# Nanobody mutations against an SCP-2 sterol transfer family protein

The target was an SCP-2 sterol transfer family protein from Oscillospiraceae.

Target sequence: MTFQEVFEEIKSMFLKADVSEIKEHLAFQFNMTGEGAGTFYAEIKDGKVIVEPYSYNDRDVQFTCSADTLLKIAKGKMNPITAFTFGKLKIDGALEKALVLQKMI

Starting nanobody, numbered sequentially along the chain: QVQLVQSGGGLVQAGGSLRLSCAASVRIDSLLLMGWYRQAPGKQRELVADIILGRYPIYADSGKGRFTISRDNAKNTVYLQMNRLKPEDTAVYYCHAQPRRNGDDNAWGQGTQVTVSS

This is the structural model for those sequences.
Amino acid sequence: MTFQEVFEEIKSMFLKADVSEIKEHLAFQFNMTGEGAGTFYAEIKDGKVIVEPYSYNDRDVQFTCSADTLLKIAKGKMNPITAFTFGKLKIDGALEKALVLQKMI
Amino acid sequence: QVQLVQSGGGLVQAGGSLRLSCAASVRIDSLLLMGWYRQAPGKQRELVADIILGRYPIYADSGKGRFTISRDNAKNTVYLQMNRLKPEDTAVYYCHAQPRRNGDDNAWGQGTQVTVSS
Repeated sequence: MTFQEVFEEIKSMFLKADVSEIKEHLAFQFNMTGEGAGTFYAEIKDGKVIVEPYSYNDRDVQFTCSADTLLKIAKGKMNPITAFTFGKLKIDGALEKALVLQKMI
Repeated sequence: QVQLVQSGGGLVQAGGSLRLSCAASVRIDSLLLMGWYRQAPGKQRELVADIILGRYPIYADSGKGRFTISRDNAKNTVYLQMNRLKPEDTAVYYCHAQPRRNGDDNAWGQGTQVTVSS
């Protein structure tokens, strides 16, 4: 899959998340590696999710993994805690804020 | 390097209970993750339960409602209480810890056999 194909699939999944109860402004950057590599961000602002194929310089957390790993996590085929434990997902930044994203999935 | 010492486990009849313990060589609040994985013969090691940042328990679906993870920060120890055990819970259970710093190595306990007879 190309970056754009992976991005559109992930974006559609994020946009369906119910974030109405999240009052905090949160920004997450995703650095995908391998086939379909590229960068995008997901932002929660005013109870809404914004997903764009750009970097977010003032992000709270950034994640690094292959596009395949990210797709598996988003589809519920891979537990994100397991992915992190075995080195398939790297996390940098405010780790407690990453928990908000875990709850959205 | 974080060292993990496991205790507990053994043979139990279906419907029974076991409590697993894991003592860490560091404070639990210095760890991103601490908890348990299990591995049945011929299967991949799978998450059972974790405590994130020493505060937030997460459970895999297989043990949800039957398993409880808890901690004693003074003893640097986490516990897995396993109730209403089923033959399907038979596996080697591994304690796991991940330090908060990126690049620091994961730590694994030696593993303990849990066997649930019908």

All structures and outcomes here were computed, and no affinity was measured.

## R100E/N106F

Making R100E/N106F in the starting design, the initial reference, lowered predicted binding. In CDR3, Arg100 had grazed target Leu95, and Asn106 had hydrogen-bonded to the backbone of target Thr85. The candidate could not be placed reliably. Phenylalanine cannot make that side-chain bond, a plausible cost, although the charge reversal at 100 may also have mattered.

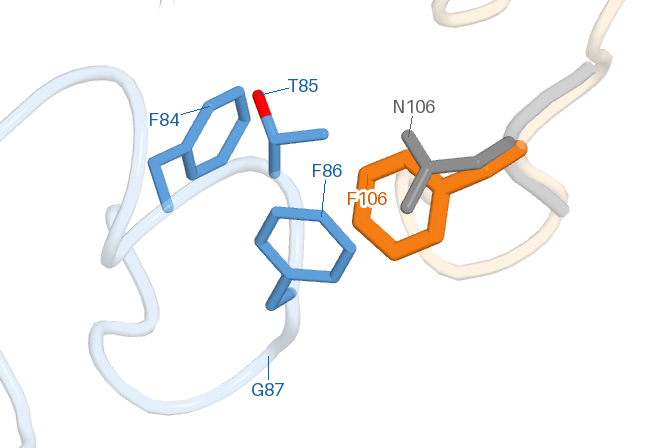
N106F near target Phe84, Thr85 and Phe86, with the old side chain gray, the new one orange and target residues blue. Throughout, dashed lines are the polar contacts of just the one model drawn; the discussion ignores those that don't recur across predictions.

## L32G/L53M

Predicted affinity following L32G/L53M turned out lower. Leu32 in CDR1 had rested against target Phe84 and Leu95, and Leu53 in CDR2 against target Glu96. No dependable binding mode emerged. Glycine removed a hydrophobic side chain altogether, probably a greater disruption than methionine, but the two effects were not separated.

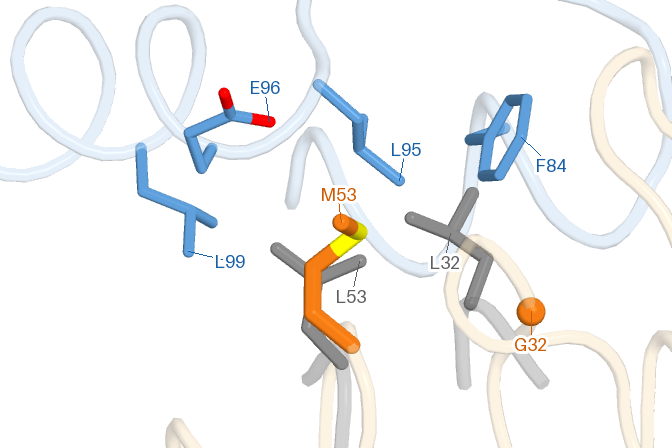
L32G and L53M beside target Phe84, Leu95, Glu96 and Leu99.

## L32F/G103S

The candidate bearing L32F/G103S underperformed the reference in the predictions, and its placement was uncertain. Phenylalanine preserved the hydrophobic character of the residue facing target Phe84 and Leu95, while Gly103 in CDR3 had made no consistent contact. The contacts did not explain the decline.

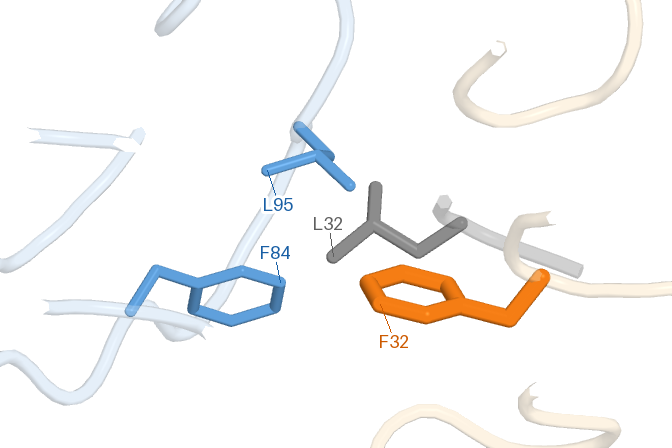
L32F beside target Phe84 and Leu95.

## L32K/L33Y/D50S/L53F

With L32K/L33Y/D50S/L53F, modelled binding went down, and no credible pose was found. The CDR1 leucines had together covered target Ile81, Phe84 and Leu95. In CDR2, Asp50 had skimmed target Ile81 and Leu53 had met target Glu96. A charge and a bulky ring in CDR1 may have suited the nonpolar patch poorly, though no single mutation could be blamed.

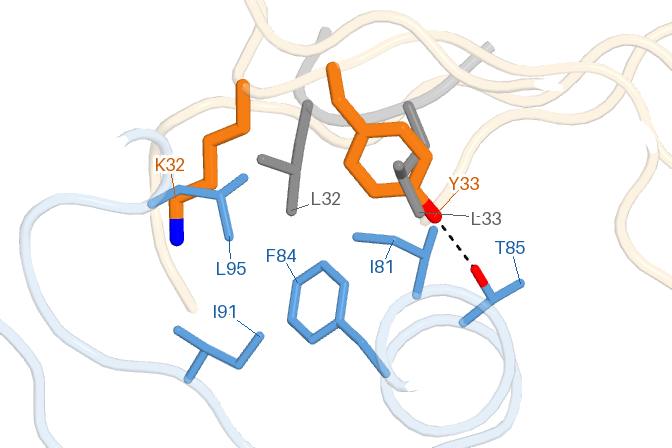
L32K and L33Y near target Ile81, Phe84 and Leu95.

## R100K/N102S

Computed affinity after R100K/N102S was essentially unchanged. Lys100 kept both the positive charge of arginine and its light contact with target Leu95. Ser102 lost the hydrogen bond that Asn102 had made to target Asp92, suggesting that this CDR3 bond contributed little in the starting design.

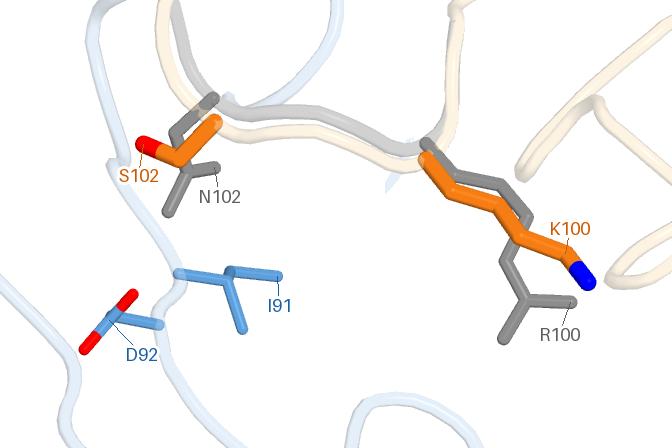
R100K and N102S near target Ile91 and Asp92.

## Y56I/Q98V

The Y56I/Q98V candidate was predicted to bind less well than the reference. Tyr56 in CDR2 had lain against target Leu99, and Gln98 in CDR3 against target Phe84. Both replacements were shorter and β-branched and might have fitted these helical residues less well, but the pose was too uncertain to tell.

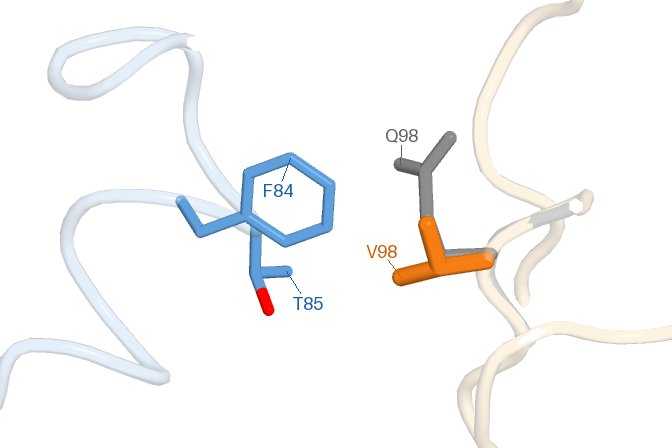
Q98V, overlaid on the earlier design's pose, beside target Phe84 and Thr85.

## L32E/L33E

Introducing L32E/L33E reduced expected binding and left the nanobody without a well-defined position. Two carboxylates replaced the leucines that had covered target Ile81, Phe84 and Leu95. Burying charge against those nonpolar side chains would carry a desolvation penalty, the likely cause.

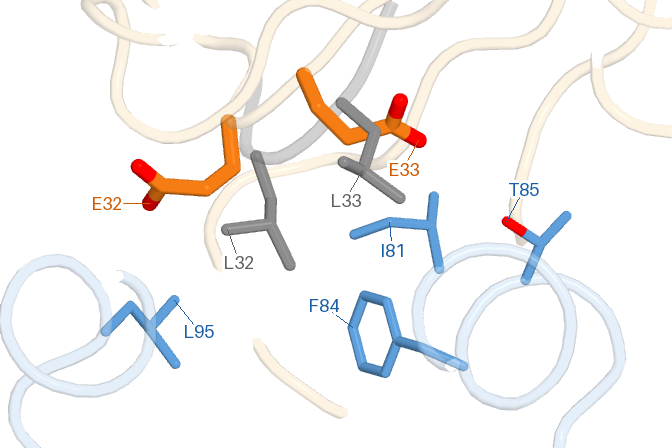
L32E and L33E, overlaid on the earlier design's pose, near target Ile81, Phe84 and Leu95.

## Y56Q/H96W

Affinity following Y56Q/H96W was computed to be lower, with no trustworthy pose. Glutamine removed the ring that had contacted target Leu99, and tryptophan enlarged the CDR3 residue lying against target Thr85. Lost packing at the first site or crowding at the second could have been responsible.

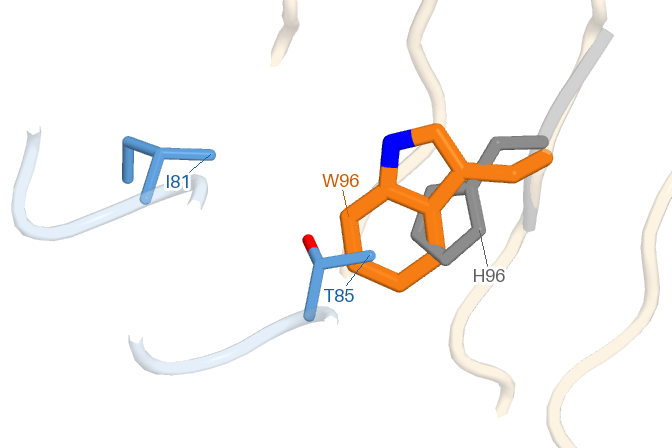
H96W, overlaid on the earlier design's pose, near target Ile81 and Thr85.

## L53W/N106D

The binder carrying L53W/N106D fell behind the reference in predicted binding and could not be positioned with confidence. Tryptophan added bulk where Leu53 had met target Glu96. Aspartate resembles asparagine in shape but lacks its amide donor, which may have compromised the hydrogen bond to the backbone of target Thr85.

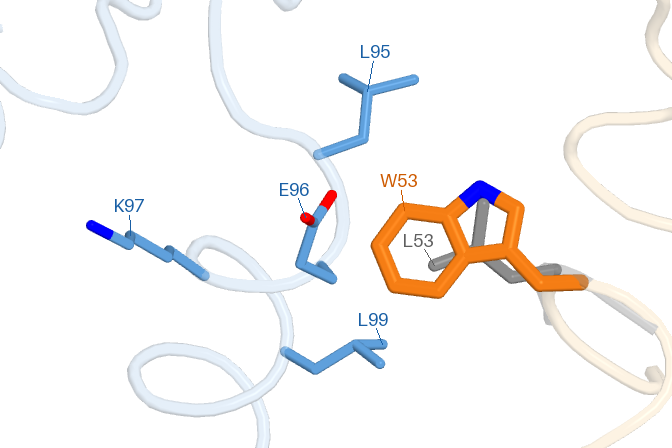
L53W, overlaid on the earlier design's pose, near target Leu95, Glu96 and Leu99.

## D50Y/N102D

When D50Y/N102D was made, predicted binding stayed about level. Tyr50 packed against target Ile81, which Asp50 had only brushed, and binder Leu53 gained contact with target Leu99. Asp102 lost the hydrogen bond to target Asp92, as expected for like charges. These changes either offset one another or mattered little, and neither mutation was kept.

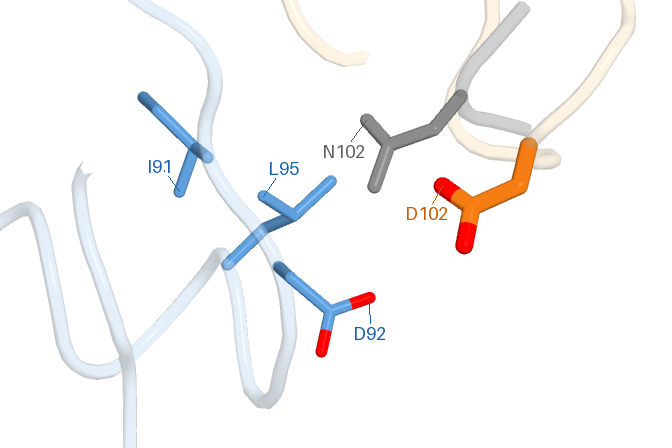
N102D near target Ile91, Asp92 and Leu95.

## L53V/H96T

Modelled affinity after L53V/H96T came out lower, and the binding mode was unresolved. Leu53 and His96 had contacted target Glu96 and Thr85, respectively. Both replacements were smaller and may have left gaps against the target helices.

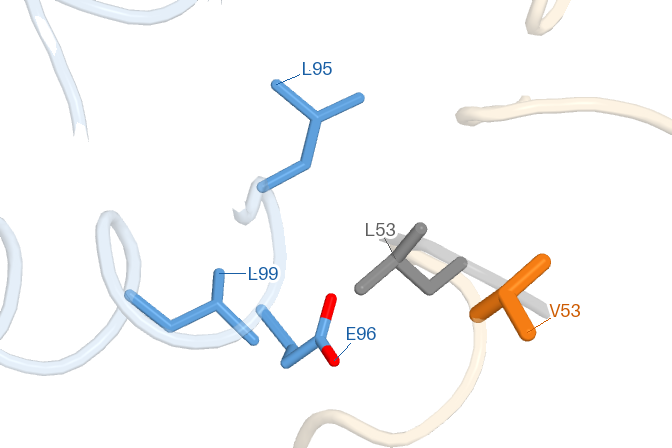
L53V, overlaid on the earlier design's pose, near target Leu95, Glu96 and Leu99.

## L32F/N106Q

The L32F/N106Q candidate outperformed the reference in the predictions and replaced it. Phe32 retained the contacts with target Phe84 and Leu95 while offering a broader nonpolar face. Gln106 preserved the amide and its hydrogen bond to the backbone of target Thr85, and binder Leu53 gained target Leu99. Because L32F had fared worse alongside G103S, its effect apparently depended on context, and the gain could not be assigned to it alone.

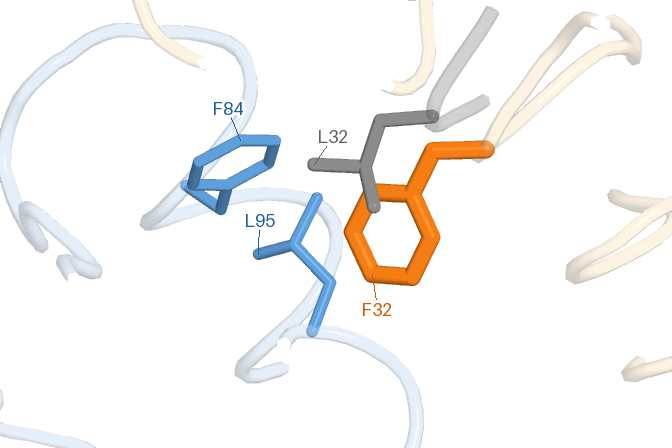
L32F against target Phe84 and Leu95.

## R100G/N102Y

Adding R100G/N102Y to the new reference sharply lowered predicted binding, leaving no reliable pose. Arg100 had lightly touched target Leu95 and Glu96, and Asn102 had skimmed target Ile91, Asp92, Gly93 and Leu95. Such marginal contacts did not explain so large a drop. Loss of the positive charge or an altered CDR3 conformation may have contributed.

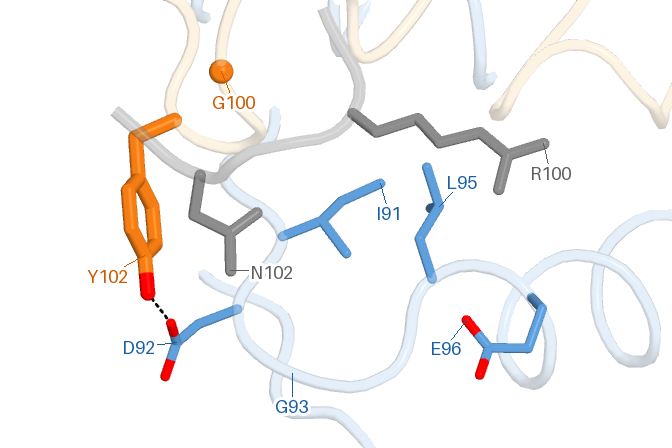
R100G and N102Y near target Ile91, Asp92, Leu95 and Glu96.

## L33V/D50S/I58D/Q98A

Predicted affinity following L33V/D50S/I58D/Q98A turned out higher, and this candidate became the reference. In CDR2, Ile58 had only grazed target Ile81 and Gln102, whereas Asp58 hydrogen-bonded to Asn79 in a target loop. Val33 touched target Ile81 and Phe84 more lightly than leucine had, Ser50 remained marginal to target Ile81, and Ala98 still packed against target Phe84.

Binder Phe32 gained target Ile91, while Gln106 lost its backbone bond to target Thr85. The smaller side chains may have let the nanobody settle differently, but individual contributions were not isolated.

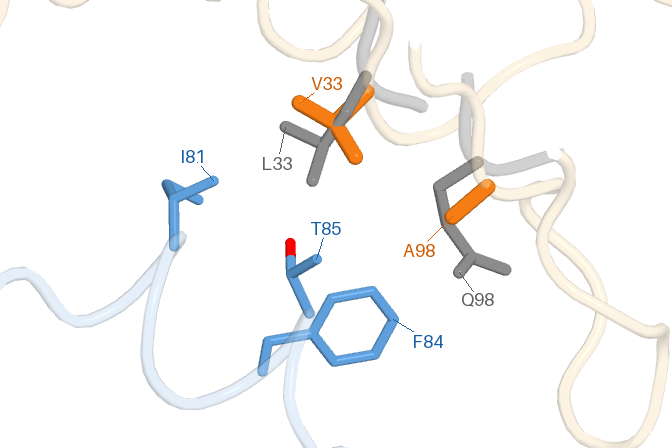
L33V and Q98A beside target Ile81, Phe84 and Thr85.

## S50D/N102S

The binder with S50D/N102S did less well than the reference in the modelling. Asp50, like serine, only brushed target Ile81. Ser102 gave up packing against target Asp92 but kept a hydrogen bond to it and added one to the backbone of target Ile91. Binder Phe32 shifted from target Ile91 to Ile81. That shift, or the return of a charge near Ile81, may have outweighed the added bond.

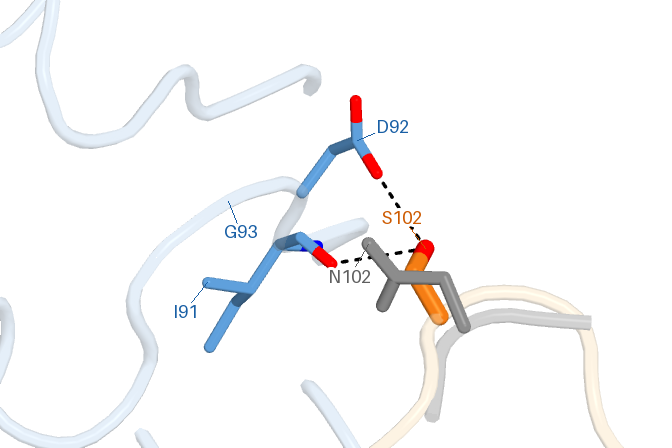
N102S near target Ile91, Asp92 and Gly93.

## D58S/R100N

With D58S/R100N, expected binding went down. Ser58 lost the hydrogen bond to target Asn79 and merely grazed target Gln102. Arg100 had formed a salt bridge with target Glu96 in this reference, whereas neutral Asn100 only brushed target Phe84.

Binder Phe32, Arg45 and Leu53 also lost their packing against target Ile91, Phe86 and Leu99, respectively. Hydrogen bonds gained by binder Arg101 and Gln106, to the backbones of target Gly93 and Thr85, apparently did not compensate.

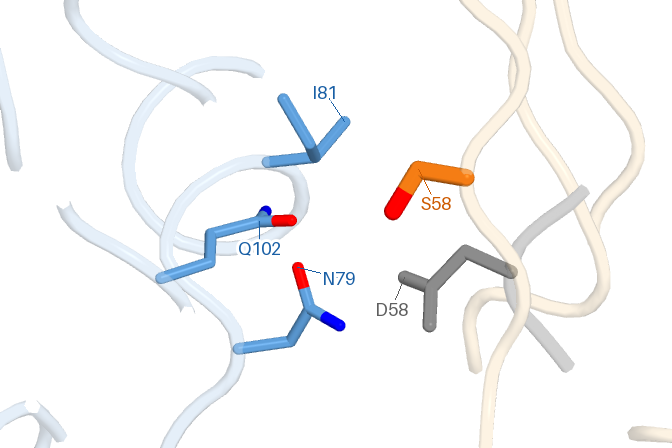
D58S near target Asn79, Ile81 and Gln102.

## P99G/N102P

Computed affinity after P99G/N102P was higher, and both mutations were carried forward. CDR3 position 99 made no consistent contact before or after. Pro102 kept the packing against target Asp92 without the hydrogen bond. Binder Arg100 now packed against target Leu95, and Gln106 regained its bond to the backbone of target Thr85. Loosening the loop at one position and stiffening it at another may have favored a better-fitting conformation.

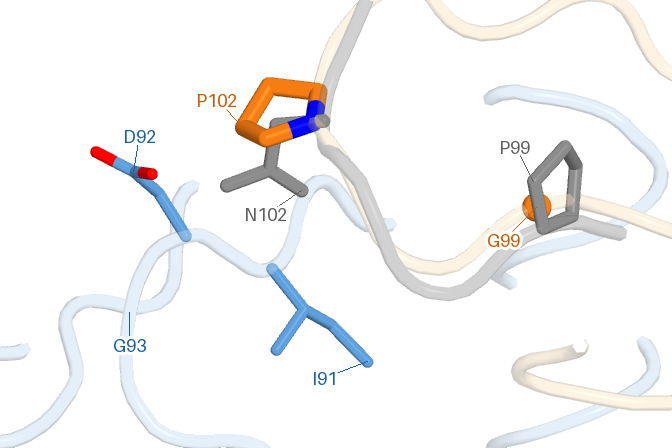
P99G and N102P near target Ile91, Asp92 and Gly93.

## F32A/V33K/S50G/Y56I

The F32A/V33K/S50G/Y56I candidate fell far below the reference in predicted binding and had no convincing pose. Alanine removed the ring covering target Phe84, Ile91 and Leu95, and lysine put a charge where Val33 had met target Ile81. Ser50 had contributed little contact, but Tyr56 had lain against target Leu99. Combined damage to the hydrophobic interface was the likely cause.

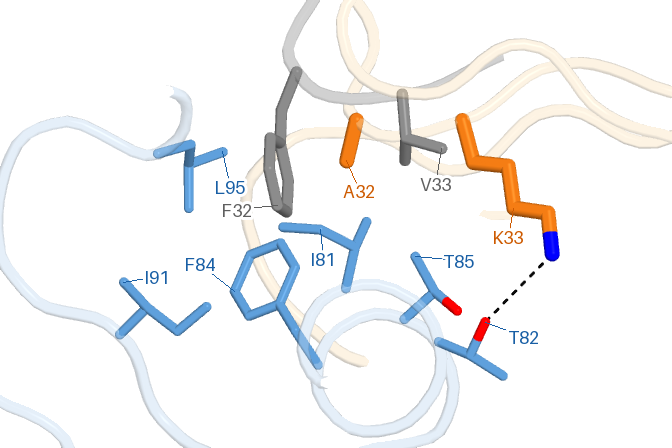
F32A and V33K near target Ile81, Phe84, Ile91 and Leu95.

## Final design

The best design carried L32F/L33V/D50S/I58D/Q98A/P99G/N102P/N106Q. It was predicted to bind far better than the starting nanobody, with moderate confidence in the interface.

Final sequence: QVQLVQSGGGLVQAGGSLRLSCAASVRIDSLFVMGWYRQAPGKQRELVASIILGRYPDYADSGKGRFTISRDNAKNTVYLQMNRLKPEDTAVYYCHAAGRRPGDDQAWGQGTQVTVSS

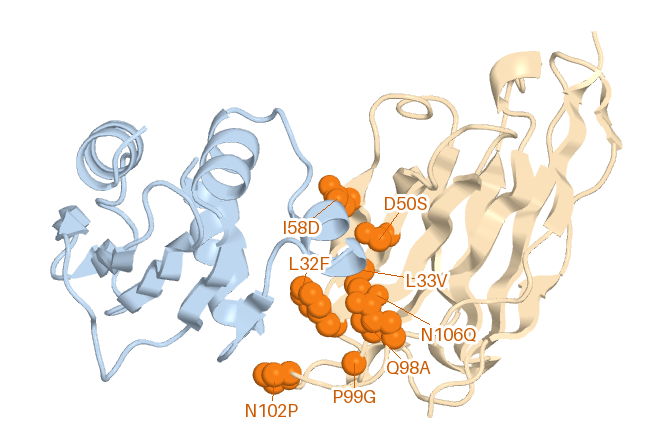
The final complex, with the target pale blue, the binder pale orange and side chains differing from the start shown as orange spheres.

## What the predictions favored for this target

The predictions favored nonpolar coverage of the target's helical surface. Binder Phe32 spanned target Phe84, Leu95 and the strand residue Ile91, while small side chains sufficed at Val33 and Ala98, against target Ile81 and Phe84. In CDR2, Ile52, Leu53 and Tyr56 gathered around target Leu99. Framework Tyr37, Arg45 and Trp108, with His96 of CDR3, covered target Thr85 and Phe86.

The favored polar partners were binder Asp58 for target Asn79, an amide at binder 106 for the backbone of target Thr85, and Tyr37 for a further hydrogen bond to that threonine. Binder Arg55 paired with target Glu96 in the final model. A basic residue at binder 100 also appeared preferable, whereas position 102 did not need a hydrogen bond to target Asp92 and accepted proline when paired with Gly99.

The predictions disfavored candidates with charge at binder 32 or 33, glycine or alanine at 32, no positive charge at 100, or any tested replacement of Leu53, Tyr56 or His96. Because every candidate combined mutations, these preferences remained inferences rather than isolated effects.